# Nanobody design against a Geomicrobium thioredoxin-like fold protein

A surface of charged side chains and exposed loop backbone poses a chemical problem: its polar groups are already well served by water, and a binder has to compensate for the water it displaces. This site, on a thioredoxin-like fold domain-containing protein from Geomicrobium, combined such groups with a few aliphatic and aromatic side chains.

Target sequence, possibly one domain of the protein: MIAELSEQQFNEYERGYVLVVSPFCYTCQIAERFVYEASKVCGIEGSVYKINLQLTKHVAEKEQIMSVPTLLYKDGEHRERLVTMKSVLNVVHWMSAREEEH

Starting nanobody (VHH): DVQLQASGGGSVQAGGSLRLSCVASQNISDFVEIGWYRQVPGSQRERVALIRQGRIKYAGSVEGRFTISRDNAKNSIYLQMNNLKPEDSAVYYCRAYKIKSYWGQGTQVTVSS

A model of the two together, with the target as the first chain:
């Protein structure tokens, strides 16, 4: 559904969205569905990835990820995040705002 | 590793036209963004035109004069540049992006008044 990045790929990822998830996380499964559907509505499926927090612990520390699921937008060194994903529409509005700024 | 080869630059008088081409070493449909940037010595590289997942955007200074296009069968990206102005003089670079950027070597465009 959403492609997974390795830690190296995350470090190389210049601009786009990364959903931070953990194994055996039910709310992460729900968030992934919301994010996937929102990416289709926004027409940006190719700019959305996920990382497994258990496999990318250095990223979790560096990015100060305090909870899962977390939707991260990165643009070079710039970071924005959404930690409450209540609906597809909620994520659509958040993604659309990032897309309109650039 | 992706290689991009830019060509089509040259010298023209103001009001003239040029068509830039960029050939990729692999399938350009694999990228989420493809586009053209330009740089004048001493300045930062600026975005000119891009295709992002089917949507086309232009810098305001070139809209209506430049047209970006692609030919997936030829792995090629094009920039048709009409009604050229001296301020369009720059080195033009093609870019392909999915996770990290790949850049062409650049092609010089010089517009004289």
């Amino acid at each position: 559904m959403i492609a997974e990045l390795s830690e190296q790929q995350f470090n190389e990822y210049e601009r786009g969205y990364v959903l931070v998830v953990s194994p055996f996380c039910y709310t992460c499964q729900i968030a992934e569905r919301f994010v996937y559907e929102a990416s289709k509505v926004c027409g940006i499926e190719g700019s959305v990835y996920k990382i497994n927090l258990q496999l990318t612990k250095h990223v979790a520390e560096k990015e100060q990820i305090m909870s899962v699921p977390t939707l991260l937008y990165k643009d070079g060194e710039h970071r924005e995040r959404l930690v409450t994903m209540k609906s597809v529409l909620n994520v659509v509005h958040w993604m659309s705002a990032r897309e309109e700024e650039h | 590793d992706v290689q991009l080869q830019a060509s089509g630059g040259g010298s023209v008088q103001a009001g003239g036209s040029l068509r830039l081409s960029c050939v990729a070493s692999q399938n350009i449909s694999d990228f989420v963004e493809i586009g053209w940037y330009r740089q004048v010595p001493g300045s930062q590289r600026e975005r000119v035109a891009l295709i992002r997942q089917g949507r086309i955007k232009y810098a305001g200074s070139v809209e209506g004069r430049f047209t970006i296009s692609r030919d997936n069968a030829k792995n090629s990206i094009y920039l048709q540049m009409n009604n050229l102005k001296p301020e369009d003089s720059a080195v033009y670079y093609c870019r392909a992006y999915k996770i990290k950027s790949y850049w062409g070597q650049g092609t010089q465009v010089t517009v004289s008044s």

Residues are numbered sequentially along each chain, not by an antibody scheme. All structures and outcomes here were computed, so experiments might show something different.

In the starting model, the binder's CDR3 lay along target residues Glu12 to Arg15, and Glu33 of CDR1 formed a salt bridge with target Arg15. CDR2 met the target stretch from Cys42 to Ser47 and reached target Glu99 and His102. Each trial mutated the parent sequence, meaning the best design up to that point, and was compared with it.

## CDR3 along the target's Glu12 to Arg15 segment

Trial 1, Y97F, left predicted binding about the same. Binder Tyr97 had rested against target Glu14 and hydrogen bonded to the Arg15 backbone. Phenylalanine, lacking the hydroxyl, gave up that bond but lay against target Tyr13, Glu14 and Arg15. The hydroxyl therefore seemed dispensable, perhaps because the broader packing made up for it.

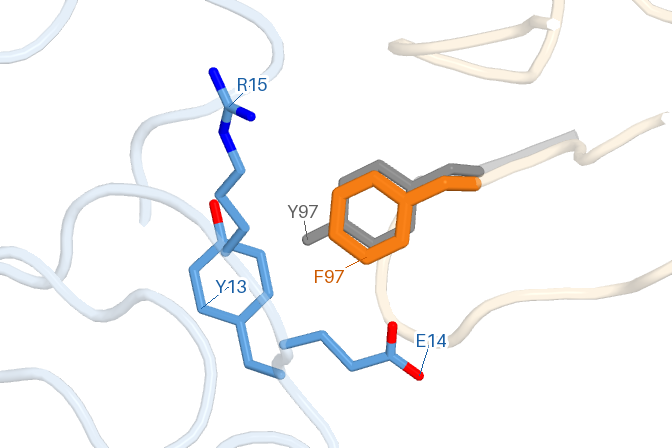
Y97F, with the old side chain in gray, the new one in orange, and target Tyr13, Glu14 and Arg15 in blue. Here and below, any dashes link polar atoms that lie close in one sampled model; the text goes by what most predictions agree on, which may be fewer bonds.

In trial 2, S101H was predicted to bind far worse. Binder Ser101 had held target Glu14 through both backbone and side-chain hydrogen bonds. With histidine, the nanobody could not be placed reliably on the target. A bulky ring probably could not reproduce the short reach of the serine hydroxyl.

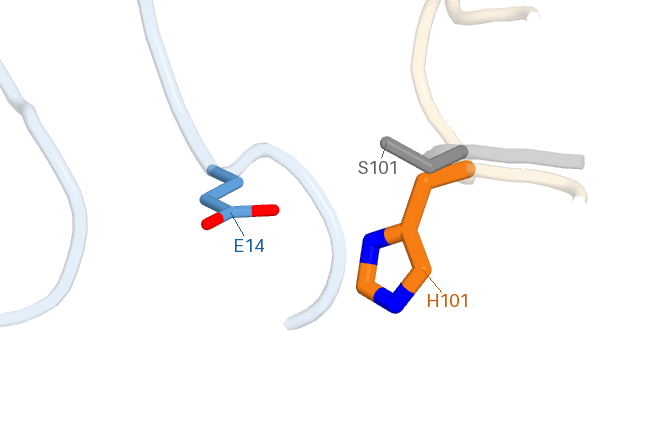
S101H beside target Glu14.

Trial 3, Y97F+I99F, performed about as well as the parent sequence in silico. Binder Ile99 had nestled against target Glu12, Tyr13 and Tyr49 while its backbone bonded to that of Glu14. Phe99 kept the bond and both tyrosines, exchanging target Glu12 for Leu5 and Gln9, and binder Phe97 lay against target Glu14 and Arg15. The patch apparently accepted a phenyl ring without rewarding it.

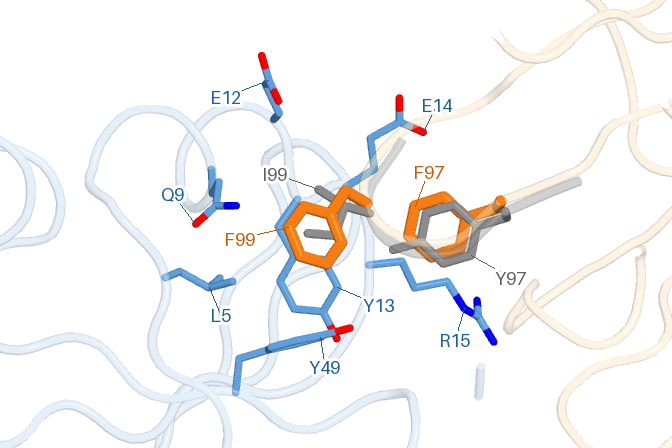
Y97F+I99F among target Leu5, Gln9, Glu12, Tyr13, Glu14, Arg15 and Tyr49.

S101D, in trial 4, underperformed by a wide margin in silico, and no dependable binding geometry emerged. Aspartate replaced the hydroxyl that had bonded to target Glu14 with a carboxylate. Losing a hydrogen bond donor and bringing two negative charges together were both plausible causes.

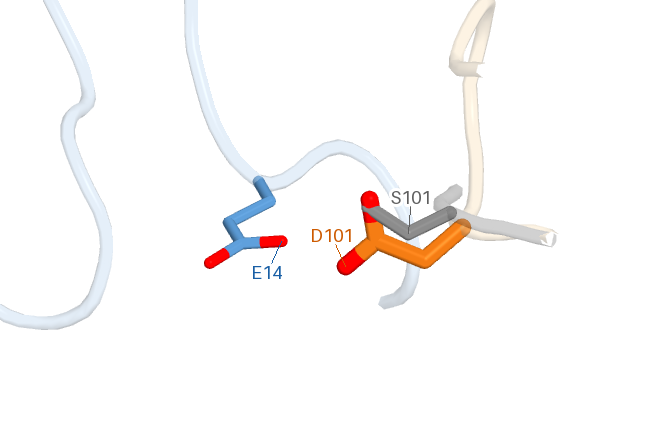
S101D beside target Glu14.

## The charged pair of target Glu14 and Arg15, and its surroundings

Trial 5 introduced E33I, which was predicted to bind much worse. Isoleucine could not form the salt bridge that binder Glu33 had made with target Arg15, and the modelled complex became uncertain. The mutation may have left the arginine partly covered without a polar partner.

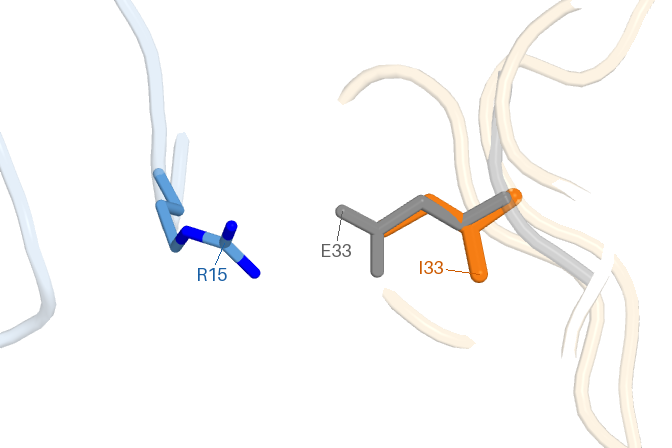
E33I beside target Arg15.

R52Q+I99H underperformed heavily in silico in trial 6. Binder Arg52, although close to the like charge of target Arg15, had bonded to target Ser47 and formed a salt bridge with target Glu99. Glutamine removed its charge, while histidine put a polar ring where binder Ile99 had met the target's tyrosines. No trustworthy arrangement was found, and neither mutation could be blamed alone.

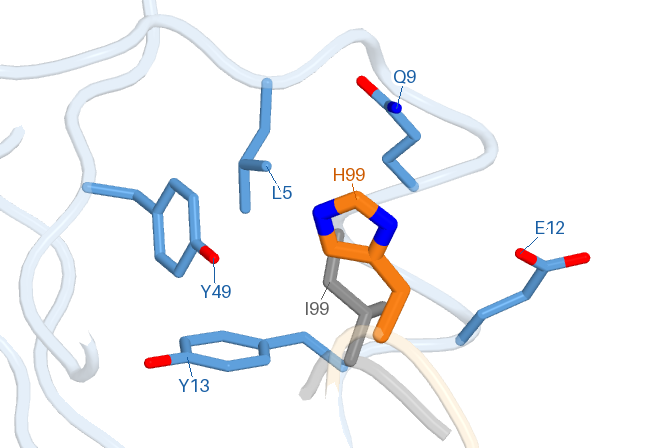
I99H, with the variant laid onto the earlier design's pose, among target Leu5, Gln9, Glu12, Tyr13 and Tyr49.

Trial 7, R52F+S101G, was predicted to bind worse. Binder Phe52 only grazed target Ile44, Ser47 and Glu99, making none of the arginine's polar bonds, and binder Gly101 kept just the backbone bond to target Glu14. Binder Arg95 gained a salt bridge with that glutamate, but it and binder Arg47 now sat near the positive charge of target Arg15. Either mutation could have caused the decline.

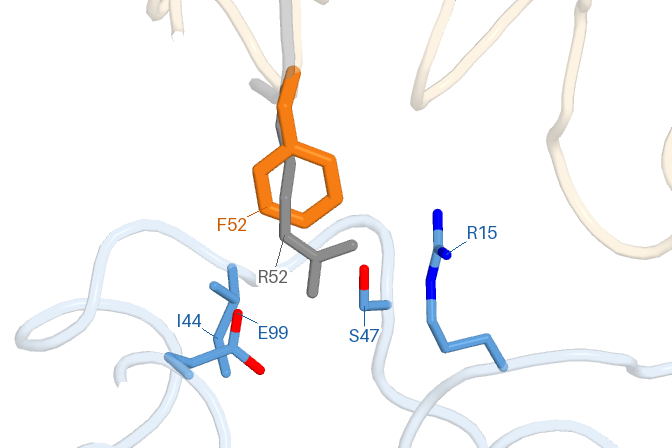
R52F with target Arg15, Ile44, Ser47 and Glu99.

In trial 8, S101K underperformed the parent sequence in silico. The lysine lay against target Glu14 and formed a salt bridge with it, and binder Arg95 gained one too, but the serine's hydrogen bonds were gone. CDR2 also lost bonds to the backbone of target Gly43 and Glu45. Opposite charge seemed an incomplete substitute for the serine's geometry.

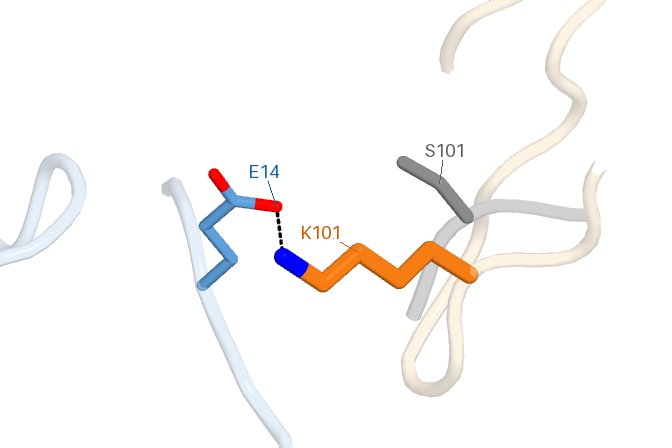
S101K beside target Glu14.

Predicted binding was far worse with E33W in trial 9. Tryptophan removed the charge that had paired with target Arg15, and the nanobody's position was left unresolved. An indole can stack on arginine, but here it did not rescue the interface any more than isoleucine had, suggesting that binder position 33 needed an acidic or strongly polar group.

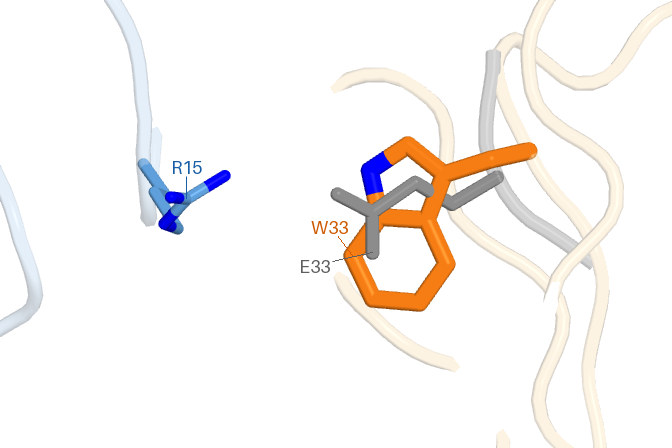
E33W beside target Arg15.

Trial 10, S101Y, also underperformed severely in silico, yielding no credible complex. Tyrosine retained a hydroxyl but carried it much farther from the backbone, probably too far to bond with target Glu14 as binder Ser101 had.

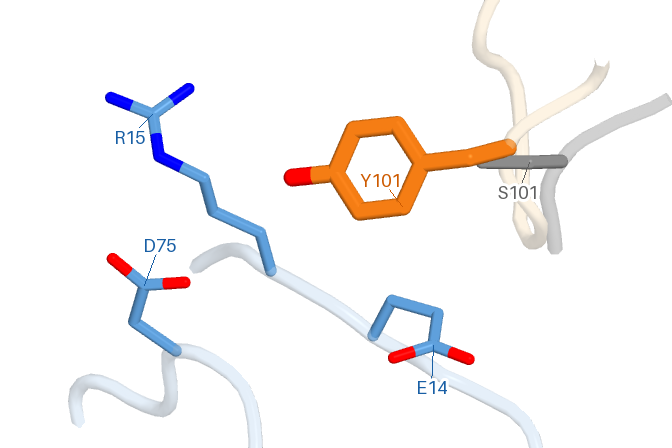
S101Y with target Glu14, Arg15 and Asp75.

## CDR3 positions 97 to 100

Y97F+I99V, in trial 11, was predicted to bind far worse. Binder Val99 touched only target Gln9, losing the isoleucine's contacts with target Glu12, Tyr13 and Tyr49 and its backbone bond to Glu14. Binder Phe97 rested on target Tyr13 and Glu14. Since Y97F alone had been neutral, valine was the likely cause, perhaps being too short to seat the loop against the tyrosines.

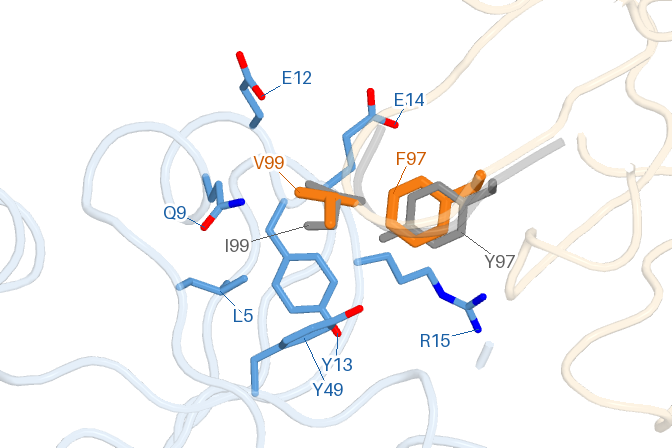
Y97F+I99V among target Leu5, Gln9, Glu12, Tyr13, Glu14, Arg15 and Tyr49.

In trial 12, Y97R outperformed the parent sequence in silico. Binder Arg97 preserved the tyrosine's contact with target Glu14 and its bond to the Arg15 backbone, and added packing against Arg15. Binder Arg95 gained a salt bridge with target Glu14, while CDR2 lost bonds to the backbone of target Gly43, Glu45 and Gly46 and gained one at Ser47. A flexible hydrogen bond donor may have suited this acidic segment. Y97R was carried forward.

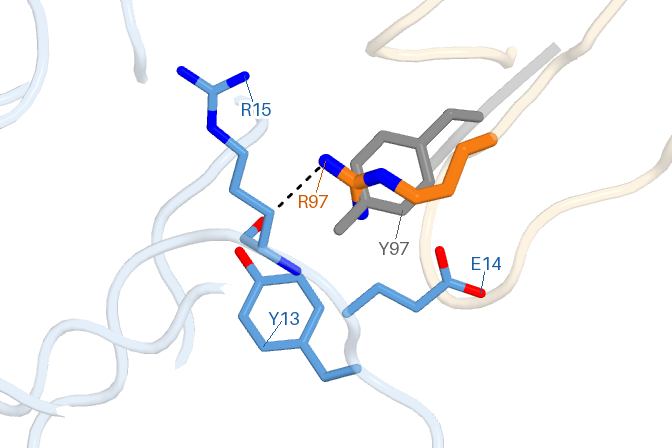
Y97R with target Tyr13, Glu14 and Arg15.

Trial 13 added K100E and was predicted to bind worse. In the new parent sequence, binder Lys100 had leaned on target Glu12. Glutamate kept that contact but set like charges side by side, and binder Ile99 and Ser101 lost their backbone bonds to target Glu14. Repulsion may have shifted the loop, at a cost that a new salt bridge from binder Arg47 to target Asp75 did not cover.

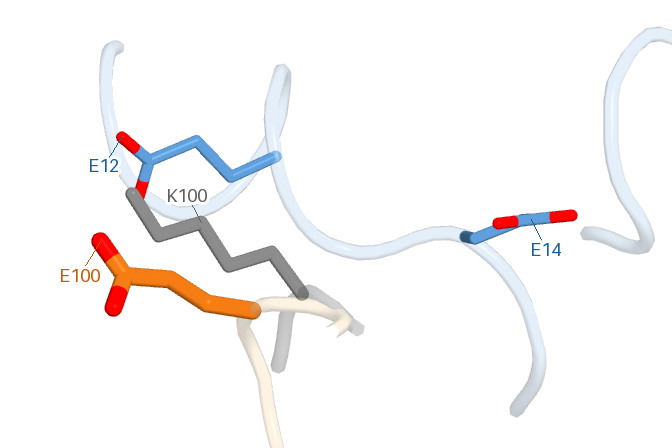
K100E with target Glu12 and Glu14.

With I99W, trial 14 greatly underperformed in silico and gave no reliable placement. The patch around target Tyr13 and Tyr49 had accommodated isoleucine and phenylalanine, so the larger indole probably exceeded the available room.

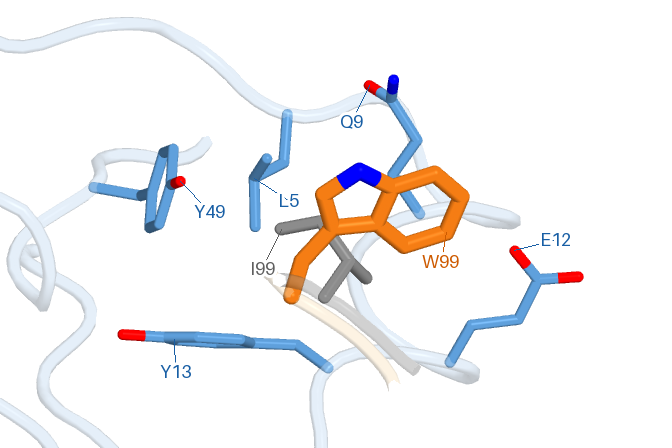
I99W among target Leu5, Gln9, Glu12, Tyr13 and Tyr49.

## CDR2 between the target's Gly43 to Ser47 loop and its C-terminal end

Trial 15, R52K+S101T, was predicted to bind much worse. Binder Lys52 kept the salt bridge with target Glu99 and met Ile44, but lost the arginine's bond to target Ser47. Binder Thr101 retained a side-chain bond to target Glu14 without the backbone one. The salt bridge from binder Glu33 to target Arg15 also disappeared. Both mutations were chemically conservative, and their effects could not be separated.

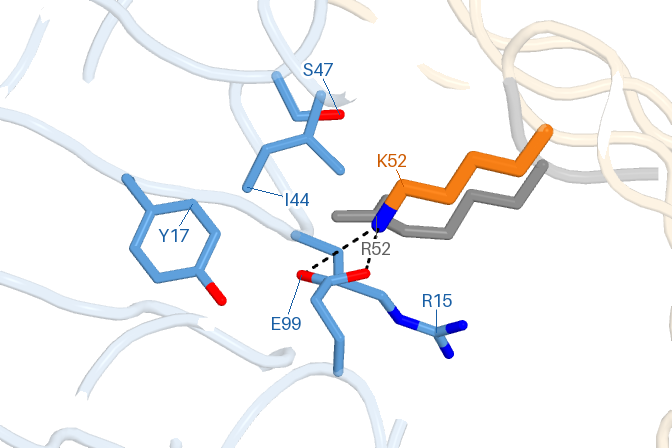
R52K with target Arg15, Tyr17, Ile44, Ser47 and Glu99.

R52Y+R97H was predicted to bind better in trial 16. Binder Tyr52 hydrogen bonded to target Arg15, Ser47 and Glu99 and lay against target Ile44, Glu99 and His102. Binder His97 kept only the packing against target Glu14, and binder Glu33 traded its salt bridge with target Arg15 for a bond to target His102. Replacing a positive charge beside target Arg15 with a neutral hydrogen bonding partner was a plausible benefit, but neither mutation was tested alone. Both entered the parent sequence.

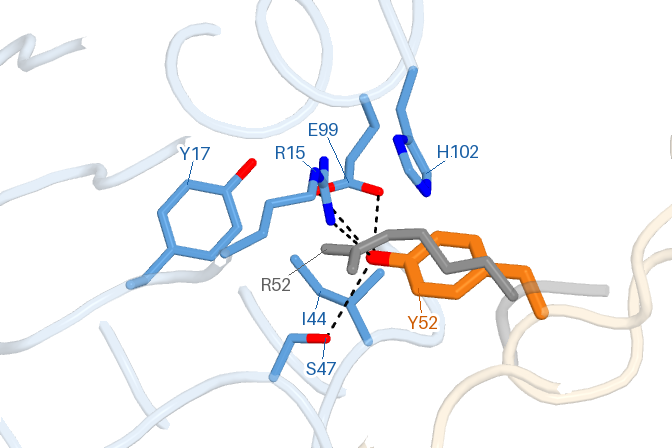
R52Y with target Arg15, Tyr17, Ile44, Ser47, Glu99 and His102.

In trial 17, Q53H outperformed that parent sequence in silico and was kept. Binder Gln53 had touched target Ile44 and Gly46 and bonded to Ser47 and to the backbone of Glu45 and Gly46. Histidine gave up those backbone bonds, retained the one to target Ser47 and extended its packing to Gly43. Binder Tyr52 meanwhile lost its contacts with target Ile44 and Ser47. A flat, polar ring may have fitted the surface left open by the glycines.

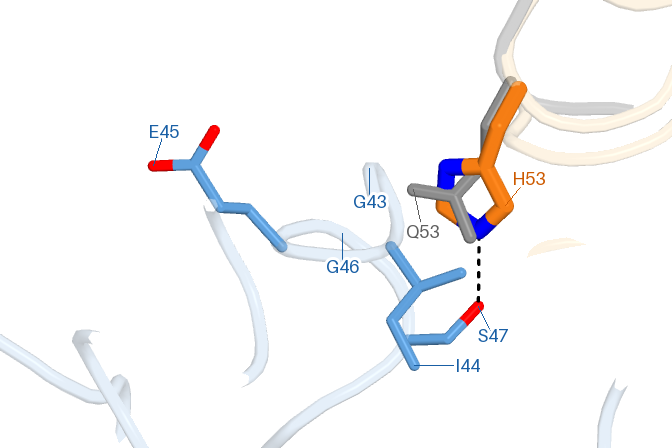
Q53H against target Gly43, Ile44, Glu45, Gly46 and Ser47.

Trial 18, H53I, was predicted to bind far worse. Isoleucine touched only target Ile44, losing the histidine's contacts with both glycines and its bond to target Ser47. A branched hydrocarbon apparently lacked the shape and polarity that glutamine and histidine had offered this loop.

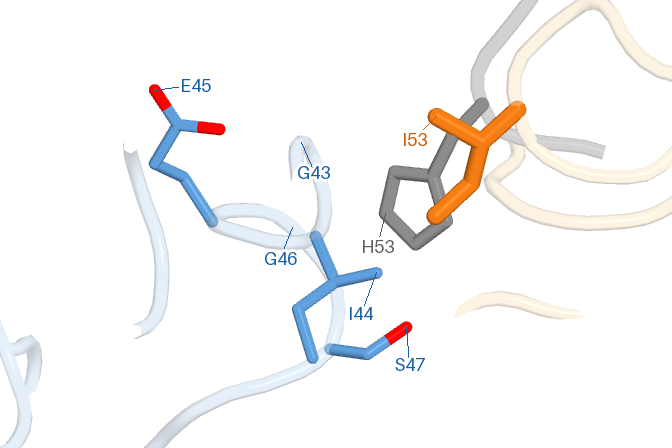
H53I against target Gly43, Ile44, Glu45, Gly46 and Ser47.

## The interface as a whole

The best design came from trial 17. It differed from the start by R52Y+Q53H+Y97H and was predicted to bind far better, with a confidently modelled interface.

Final sequence: DVQLQASGGGSVQAGGSLRLSCVASQNISDFVEIGWYRQVPGSQRERVALIYHGRIKYAGSVEGRFTISRDNAKNSIYLQMNNLKPEDSAVYYCRAHKIKSYWGQGTQVTVSS

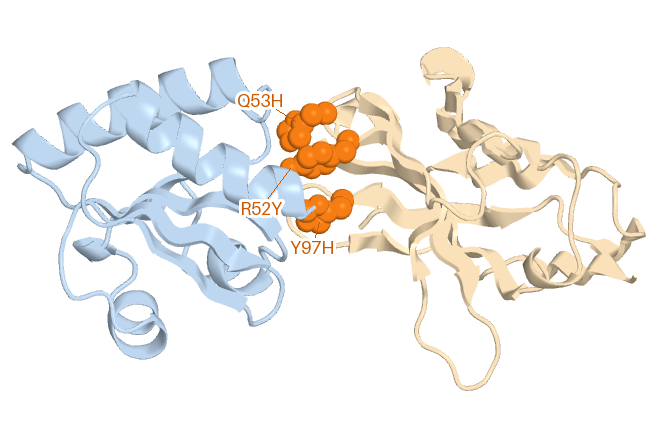
The whole final complex, with the target in pale blue, the binder in pale orange and the side chains changed by R52Y+Q53H+Y97H as orange spheres.

In CDR3, the predictions favored a precise hold on target Glu14, through hydrogen bonds from binder Ser101, backbone pairing from binder Ile99 and a salt bridge from binder Arg95. Every design that replaced the serine did worse. Binder position 99 suited a medium-sized hydrophobic side chain against target Tyr13 and Tyr49, with isoleucine or phenylalanine preferred to valine or tryptophan. Position 97 was more tolerant: arginine improved on tyrosine, and histidine served in the best design, although its own contribution remained unknown.

In CDR2, the predictions favored rings that could both pack and hydrogen bond. The best design had tyrosine at binder position 52, between target Arg15 and Glu99, and histidine at 53, lying along the target's glycine-containing loop and bonding to Ser47. They also favored keeping binder Glu33, whether it faced target Arg15 or His102. The changes to avoid were hydrophobic side chains at binder position 33, isoleucine at 53, bulk at 101, and acidic residues at 100 or 101, next to target Glu12 and Glu14.